An isoleucine, flanked by a methionine and two valines, marked a hydrophobic patch on the N-terminal helices of elongation factor Ts from Methylacidiphilum infernorum. A 79-residue minibinder, two helices joined by a loop, spanned this patch and a more polar one around a phenylalanine. The structures here were predicted, and every binding verdict was computed from them rather than measured.

Target: MANSLSVHLVKELREKTGAAIMDCKKALEVSKGDIDEAEKWLRQQGIAKAKKKSERLTPEGVIASYIHAGDKIGVLVEVNCETDFVARTPTFKELAKEVAIQIAAASPRFLSKEDIPKEVLDEERQKIIESLKGQNKEDLDKVVQEKLEKFIVDSCLLEQPFVKDQSITVRDLICQRIAQIGENIVVRRFVRFQLGEEIEN

Starting binder: GRRRRRRRRRRREENNRKVAALQERLGAYLERMEAELQRRFPDRNKLSGKQRRELSAFREKDYEVRQAFEDEILELMAQ

The predicted pose of the binder on its target:
Amino acid sequence: MANSLSVHLVKELREKTGAAIMDCKKALEVSKGDIDEAEKWLRQQGIAKAKKKSERLTPEGVIASYIHAGDKIGVLVEVNCETDFVARTPTFKELAKEVAIQIAAASPRFLSKEDIPKEVLDEERQKIIESLKGQNKEDLDKVVQEKLEKFIVDSCLLEQPFVKDQSITVRDLICQRIAQIGENIVVRRFVRFQLGEEIEN
Amino acid sequence: GRRRRRRRRRRREENNRKVAALQERLGAYLERMEAELQRRFPDRNKLSGKQRRELSAFREKDYEVRQAFEDEILELMAQ
């Protein structure tokens, strides 16, 4: 009976998370059969595993493309991994396609928070300050920081909520796939075209 | 009846024992593979072209073995 219940929970957790069976088993053992706690544990382990791999070079990968229905939005994205074997796997290719779809849907300007030029951040901060002119000064710094954080989340691919599961970020998705695949994965660059958009020189 | 129920319970118990044994073997395999990766490729950032191909081949074989374990475990769990 106890082994039968444990088997059922492992199957359920695997179906919900896509994690390897041994990771699901470990998560349920640590969480004493609580599937919600096991999911949280798996997410934290995924972050730790991804951190351990984050300095590895990623010389392989794919270019993924996505043309949105209606043919008005197109994306190319380069996603890198460590070996050509992983680059050929369906799991890795699906990640790259999911990232391309994200870019089409959410129109990020930058890869990550760290990629935002200081000048862009300063300009956005000043716009926010001007928009709040004449408001309660006690809360001003907090409101400015909150609005600046929203700008960062909206503008940076890795910080955006994942469109297919908004409970996680794209960064969390990539960390989960690093943990699943066992190789470092980096989104290197992307382009997004929208028909009729202005071309900046 | 009772005889049929006893035979089904015995079969489920046997399958659960098989799953536990496979999980233990998979765990041991995973530990051995992690140790072998560290021994053969201690610095993933300093690989020759030959070592990159060797790592890729290692990853492919390792993936196939892991998939075989998981497929067998999942099949037993479905019975």

Mutations are always in the binder, and the residues they touch are the target's.

## Variant 1

Q23→F changed a helix 1 residue lying against target M22 and K25, and M77→W a helix 2 residue on V7, V10 and K11. Together they made the design a better predicted binder and became the baseline. F23 added target V7, V10 and I21, while W77 added I21 and a backbone hydrogen bond to K11. The rings probably covered the hydrophobic patch more fully.

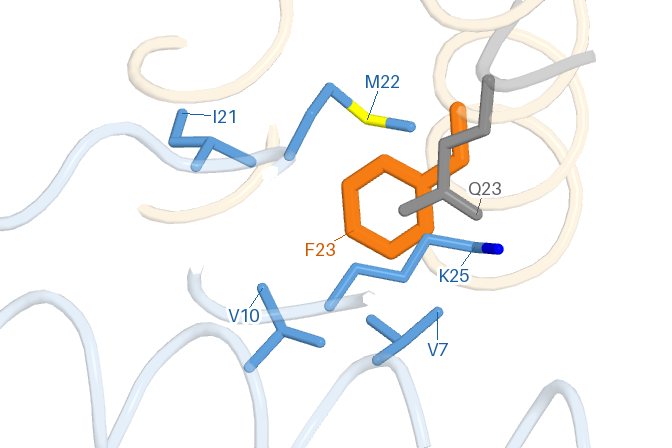
Q23→F by target V7, V10, I21, M22 and K25, with the old side chain gray, the new orange and the target blue. The close-ups each come from a single predicted structure, whose polar contacts are dashed; the text goes by what most predictions agree on, which may be fewer bonds.

## Variant 2

N16→H, E70→Y and W77→Y altered, respectively, a contact with target V7, a salt bridge to R14 and the tryptophan's packing. The computed verdict was a large loss. H16 only grazed target S4, Y70 kept just I21, and Y77 just V7. Lost charge pairing and thinner packing may both have mattered.

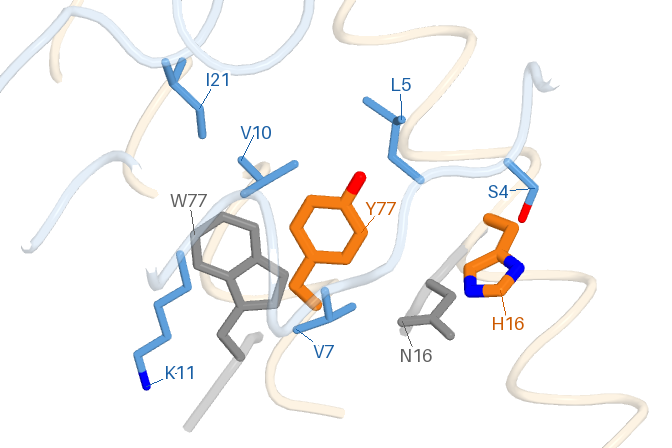
W77→Y and N16→H with target S4, V7, K11 and I21.

## Variant 3

A20→L and L74→E replaced residues that scarcely reached target V7 and R14, while Y63→H swapped the ring on F85. Predicted binding improved, and all three were carried forward. L20 packed against target N3 and V7, E74 formed a salt bridge with R14, and H63 stayed on F85. Firming up two marginal contacts was the likely benefit.

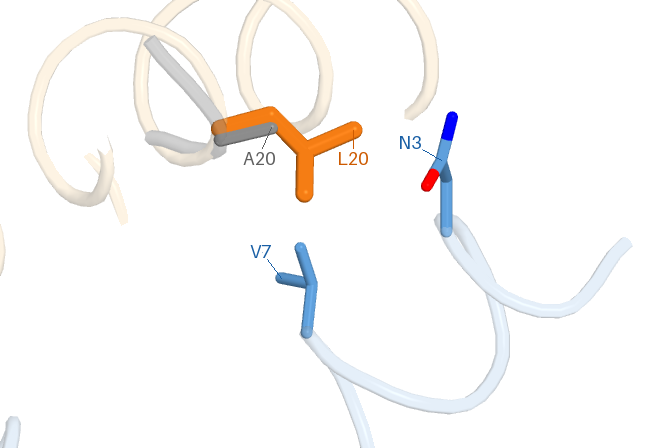
A20→L beside target N3 and V7.

## Variant 4

L26→F and L55→F enlarged leucines resting on target M22 and T83. The pair was predicted to be a wash and was not kept. Each ring retained the leucine's partner, so the added bulk apparently found little more to cover.

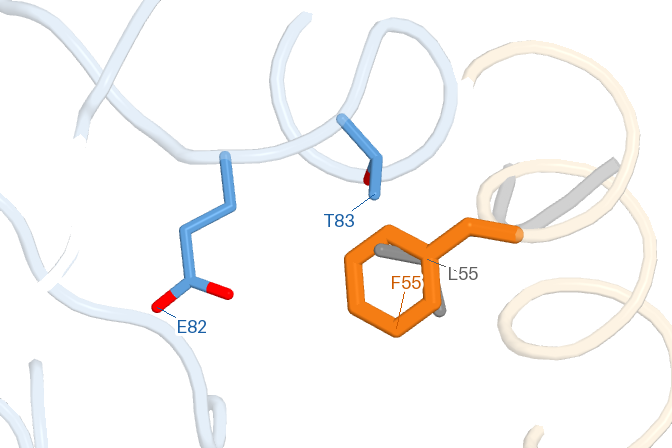
L55→F near target E82 and T83.

## Variant 5

F23→L and W77→K changed both rings on the hydrophobic patch. S56→H replaced a serine hydrogen-bonded to target D84 and the F85 backbone, and R59→L an arginine paired with E183. These made predicted binding far worse. The binder could not be placed reliably, perhaps because both patches were disturbed at once.

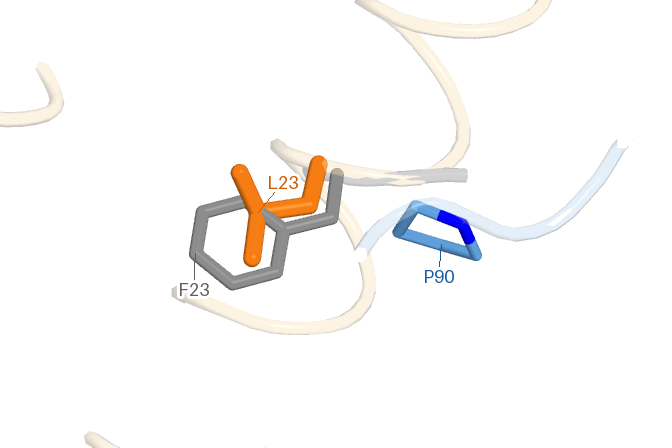
F23→L near target P90, with the old binder overlaid on the new pose.

## Variant 6

N16→D and L26→F changed contacts with target V7 and M22, and D71→N a residue with no steady partner. R44→L replaced a loop arginine that paired with target E82 but sat near the positive R56. The computed verdict was a slight gain, and all four joined the baseline. D16 hydrogen-bonded to target S4, F26 stayed on M22, and L44 lay against R56 without charge repulsion. Binder R59 picked up target E82. No single mutation could be credited.

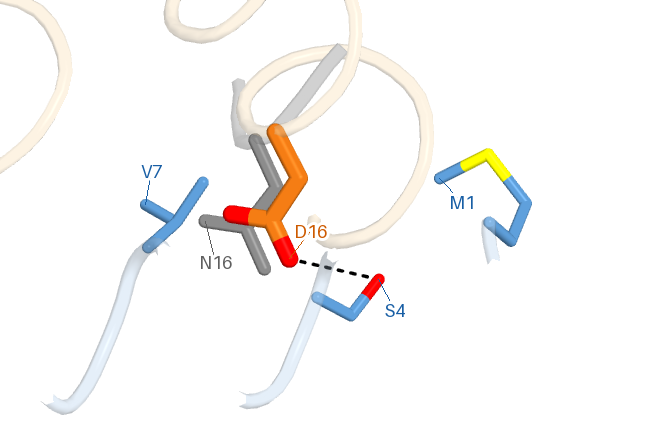
N16→D with target M1, S4 and V7.

## Variant 7

R59→H and E74→Y replaced the partners of target E82/E183 and R14, while H63→K and I73→V altered packing against F85 and I21. Modelled binding deteriorated sharply. H59 merely brushed target I181 and G182, K63 hydrogen-bonded to T91, V73 kept I21, and Y74 met R14 without a charge. Binder N45 also lost its hydrogen bonds, so a weakened polar network was a plausible cause.

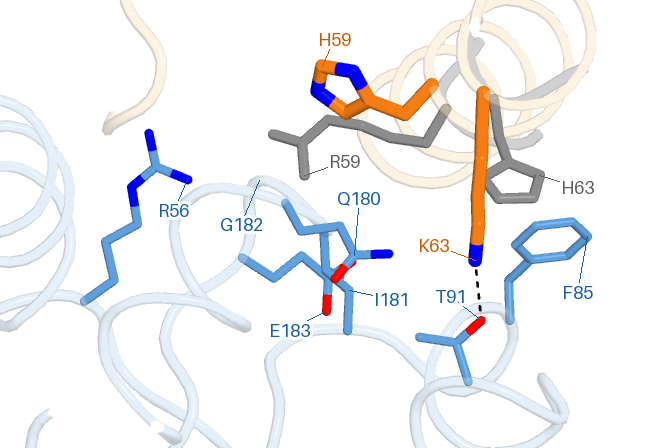
R59→H and H63→K among target F85, T91, I181, G182 and E183.

## Variant 8

F23→W enlarged the ring on target V10, I21, M22 and K25, and E70→Y replaced the glutamate holding R14 and the I21 backbone. This was predicted to be a major setback. No dependable pose emerged to explain it, though crowding or the missing carboxylate could have been responsible.

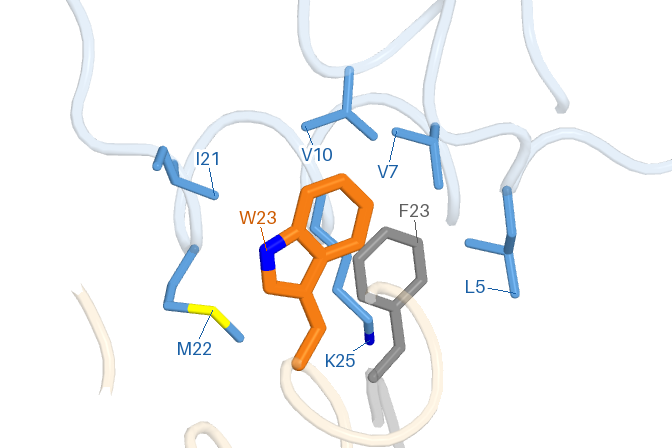
F23→W with target V10, I21, M22 and K25.

## Variant 9

V19→I and L20→E changed two residues on target V7, E24→A one without a steady contact, and W77→L the ring spanning V7, V10, K11 and I21. The set made the design a far worse predicted binder. I19 kept target V7, but E20 only hydrogen-bonded to N3, and L77 missed V10 and I21. Reduced hydrophobic coverage probably hurt.

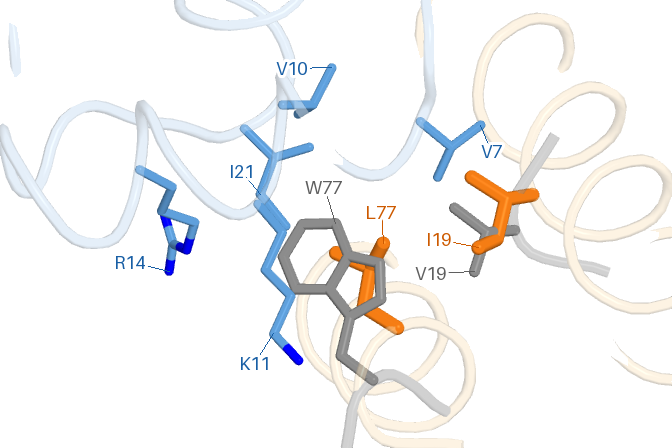
W77→L and V19→I by target V7, V10, K11 and I21.

## Variant 10

R3→S changed a residue with no steady partner, D16→V the one hydrogen-bonded to target S4, and V19→I one on V7. The computed verdict was neutral, leaving the baseline in place. V16 still touched target S4 and I19 still touched V7, suggesting that the hydrogen bond was dispensable.

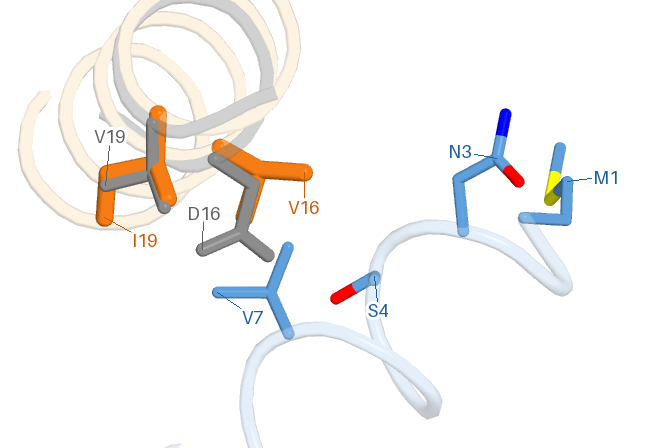
D16→V and V19→I near target N3, S4 and V7.

## Variant 11

R59→T replaced the arginine bridging target E82 and E183, and W77→Y the indole on the hydrophobic patch. Predicted binding fell below the baseline. T59 touched target F85 instead of the glutamates, while Y77 gained a hydrogen bond to the V7 backbone but lost V10 and I21. Either the missing salt bridges or the reduced packing could explain it.

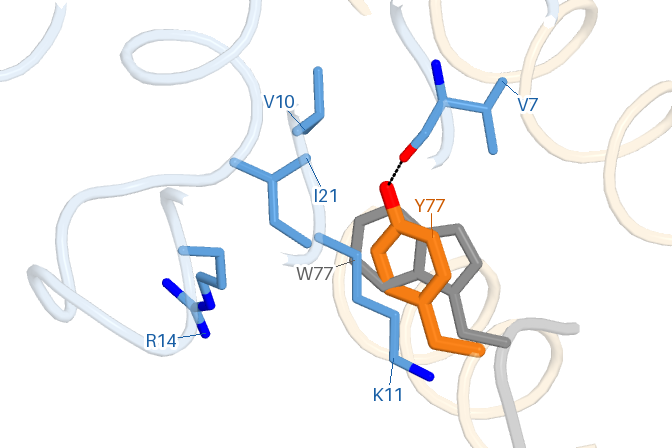
W77→Y beside target V7, V10, K11 and I21.

## Variant 12

R3→S and E31→A changed residues without regular contacts, H63→Y the ring on target F85, and E74→D a partner of R14. The predictions called it a wash, and nothing was kept. Y63 and D74 preserved those interactions, so either ring and either acid seemed adequate.

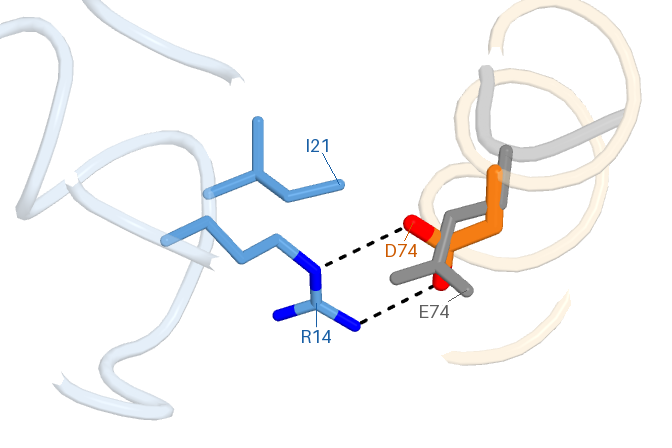
E74→D with target R14 and I21.

## Variant 13

F23→W enlarged a ring on the hydrophobic patch, while L44→R, L55→W and H63→Y changed contacts with target R56, T83 and F85. They made modelled binding far worse. All four stayed near their partners and W23 even added target V7, although binder R59 lost target E82. The contacts did not explain so large a drop, but a tryptophan may have fitted poorly.

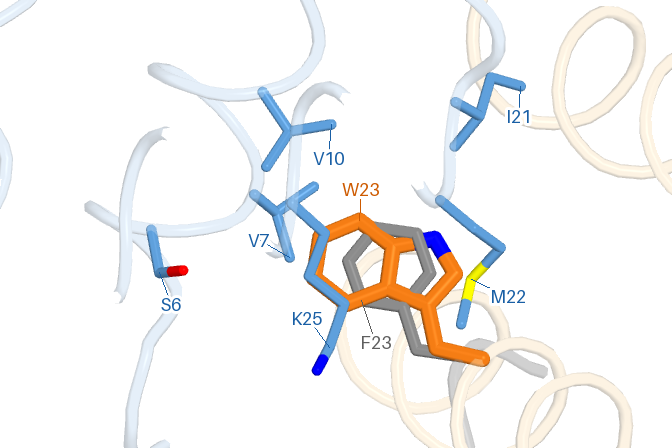
F23→W among target V7, V10, I21, M22 and K25.

## Variant 14

F26→I and W77→M altered packing on target M22 and the neighbouring valines, while S56→F and E70→M replaced the polar partners of D84 and R14. The computed verdict was a heavy loss. With no trustworthy placement of the binder, the loss of those polar groups was only one possible cause.

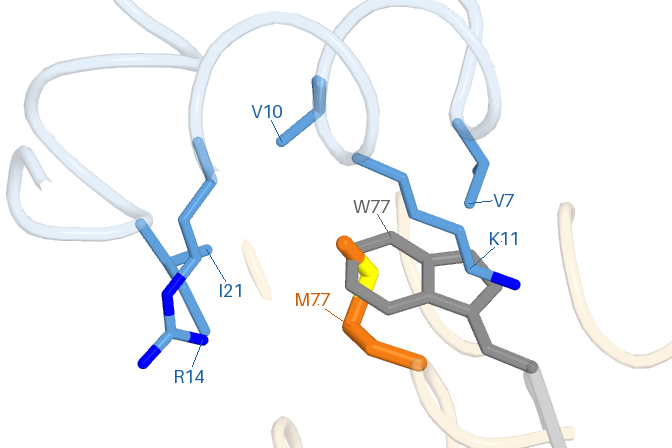
W77→M near target V7, V10, K11 and I21.

## Variant 15

R59→Y, E70→Y and E74→V replaced residues salt-bridged to target E82, E183 and R14, and W77→R put a charge where the indole had covered I21. Expected binding deteriorated severely. The pose was too uncertain to read, but charge complementarity and hydrophobic packing presumably both suffered.

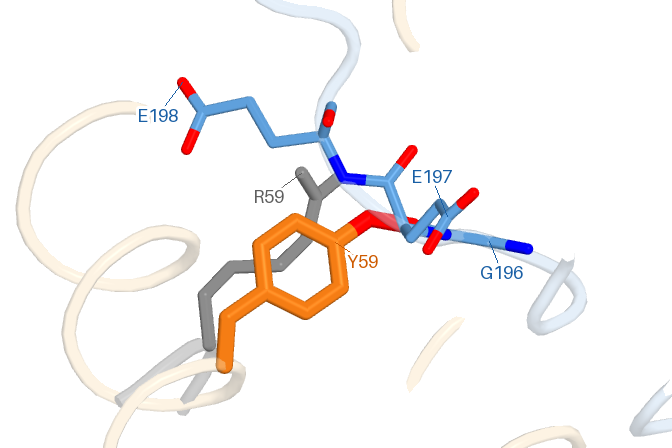
R59→Y near target G196, E197 and E198, with the old binder overlaid on the new pose.

## Variant 16

D16→N, H63→Y, E74→L and W77→M restored starting residues opposite target S4, F85, R14 and the hydrophobic patch. This was a predicted setback. N16, Y63 and M77 kept the same partners, but L74 could not form a salt bridge, and binder E60 lost its own to target R88. Those losses, or methionine's smaller surface, may have been the cost.

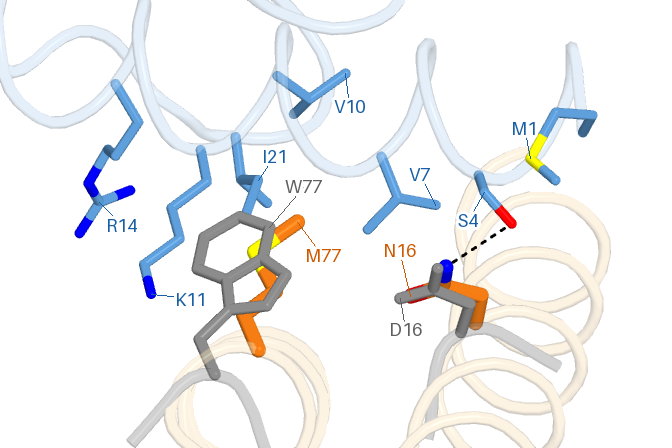
W77→M and D16→N with target S4, V7, V10, K11 and I21.

## Variant 17

F26→L and L44→R reverted the residues against target M22 and R56. They made no real difference to predicted binding, so the baseline stood. L26 kept target M22, and R44 took E82 back from binder R59 while again sitting near target R56. The salt bridges may simply have traded off.

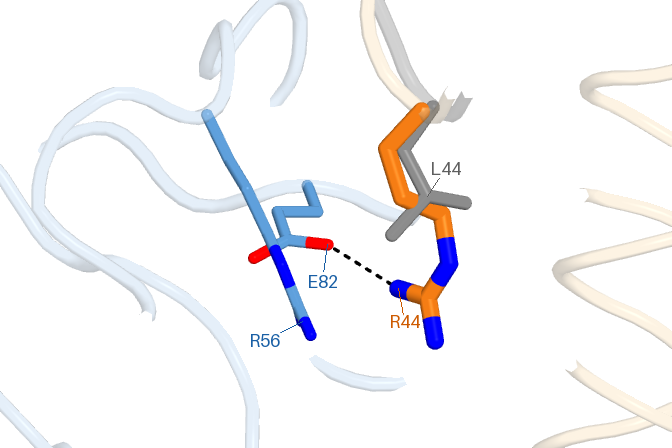
L44→R beside target R56 and E82.

## Variant 18

N45→V replaced the loop asparagine hydrogen-bonded to the backbone of target E55 and L57, and S56→M the serine tucked against T83, D84 and F85. The computed verdict was a large loss. V45 hardly reached target R56, and M56 only leaned on F85. Neither side chain could reproduce the hydrogen bonds, which probably anchored this end of the binder.

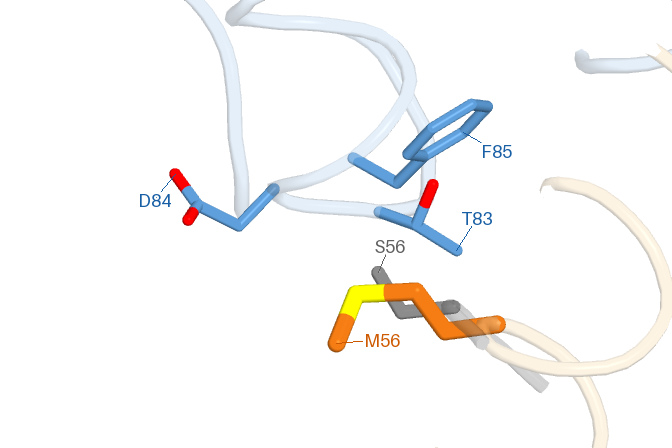
S56→M by target T83, D84 and F85.

## What the predictions favored

The best design was variant 6, which included the mutations of variants 1 and 3 and was predicted to bind far better than the start, with a confidently modelled interface.

Final binder: GRRRRRRRRRRREENDRKVLALFERFGAYLERMEAELQRRFPDLNKLSGKQRRELSAFREKDHEVRQAFENEIEELWAQ

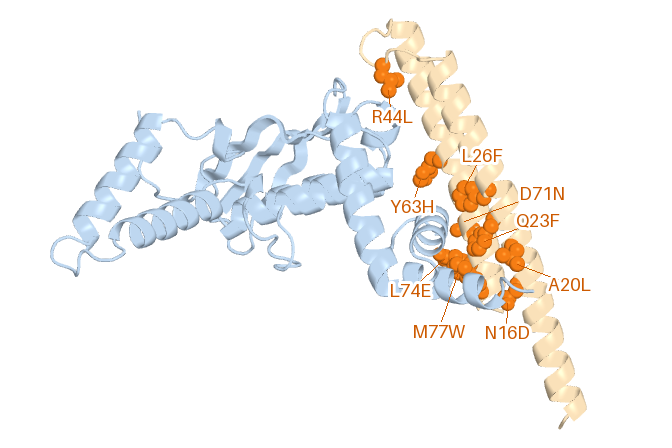
The final complex, with the target pale blue, the binder pale orange and side chains that differ from the start as orange spheres.

On the hydrophobic patch of target V7, V10, I21 and M22, the predictions favored binder F23 and W77, supported by L20. Beside it, they favored acids facing target R14: glutamate at binder position 70, and glutamate or aspartate at 74. On the polar patch, they favored binder N45 for backbone hydrogen bonds, a small S56 against target D84 and F85, and a positive R59 by target E82 and E183. Binder positions 16, 19, 26, 44 and 63 accepted alternatives, and 55 took leucine or phenylalanine.

The predictions argued against shrinking or enlarging binder F23, replacing W77, putting bulk at 56, or removing the charge at 59 or 70. Every variant that did so fared worse, although each carried other mutations too, so the individual costs remained inferences.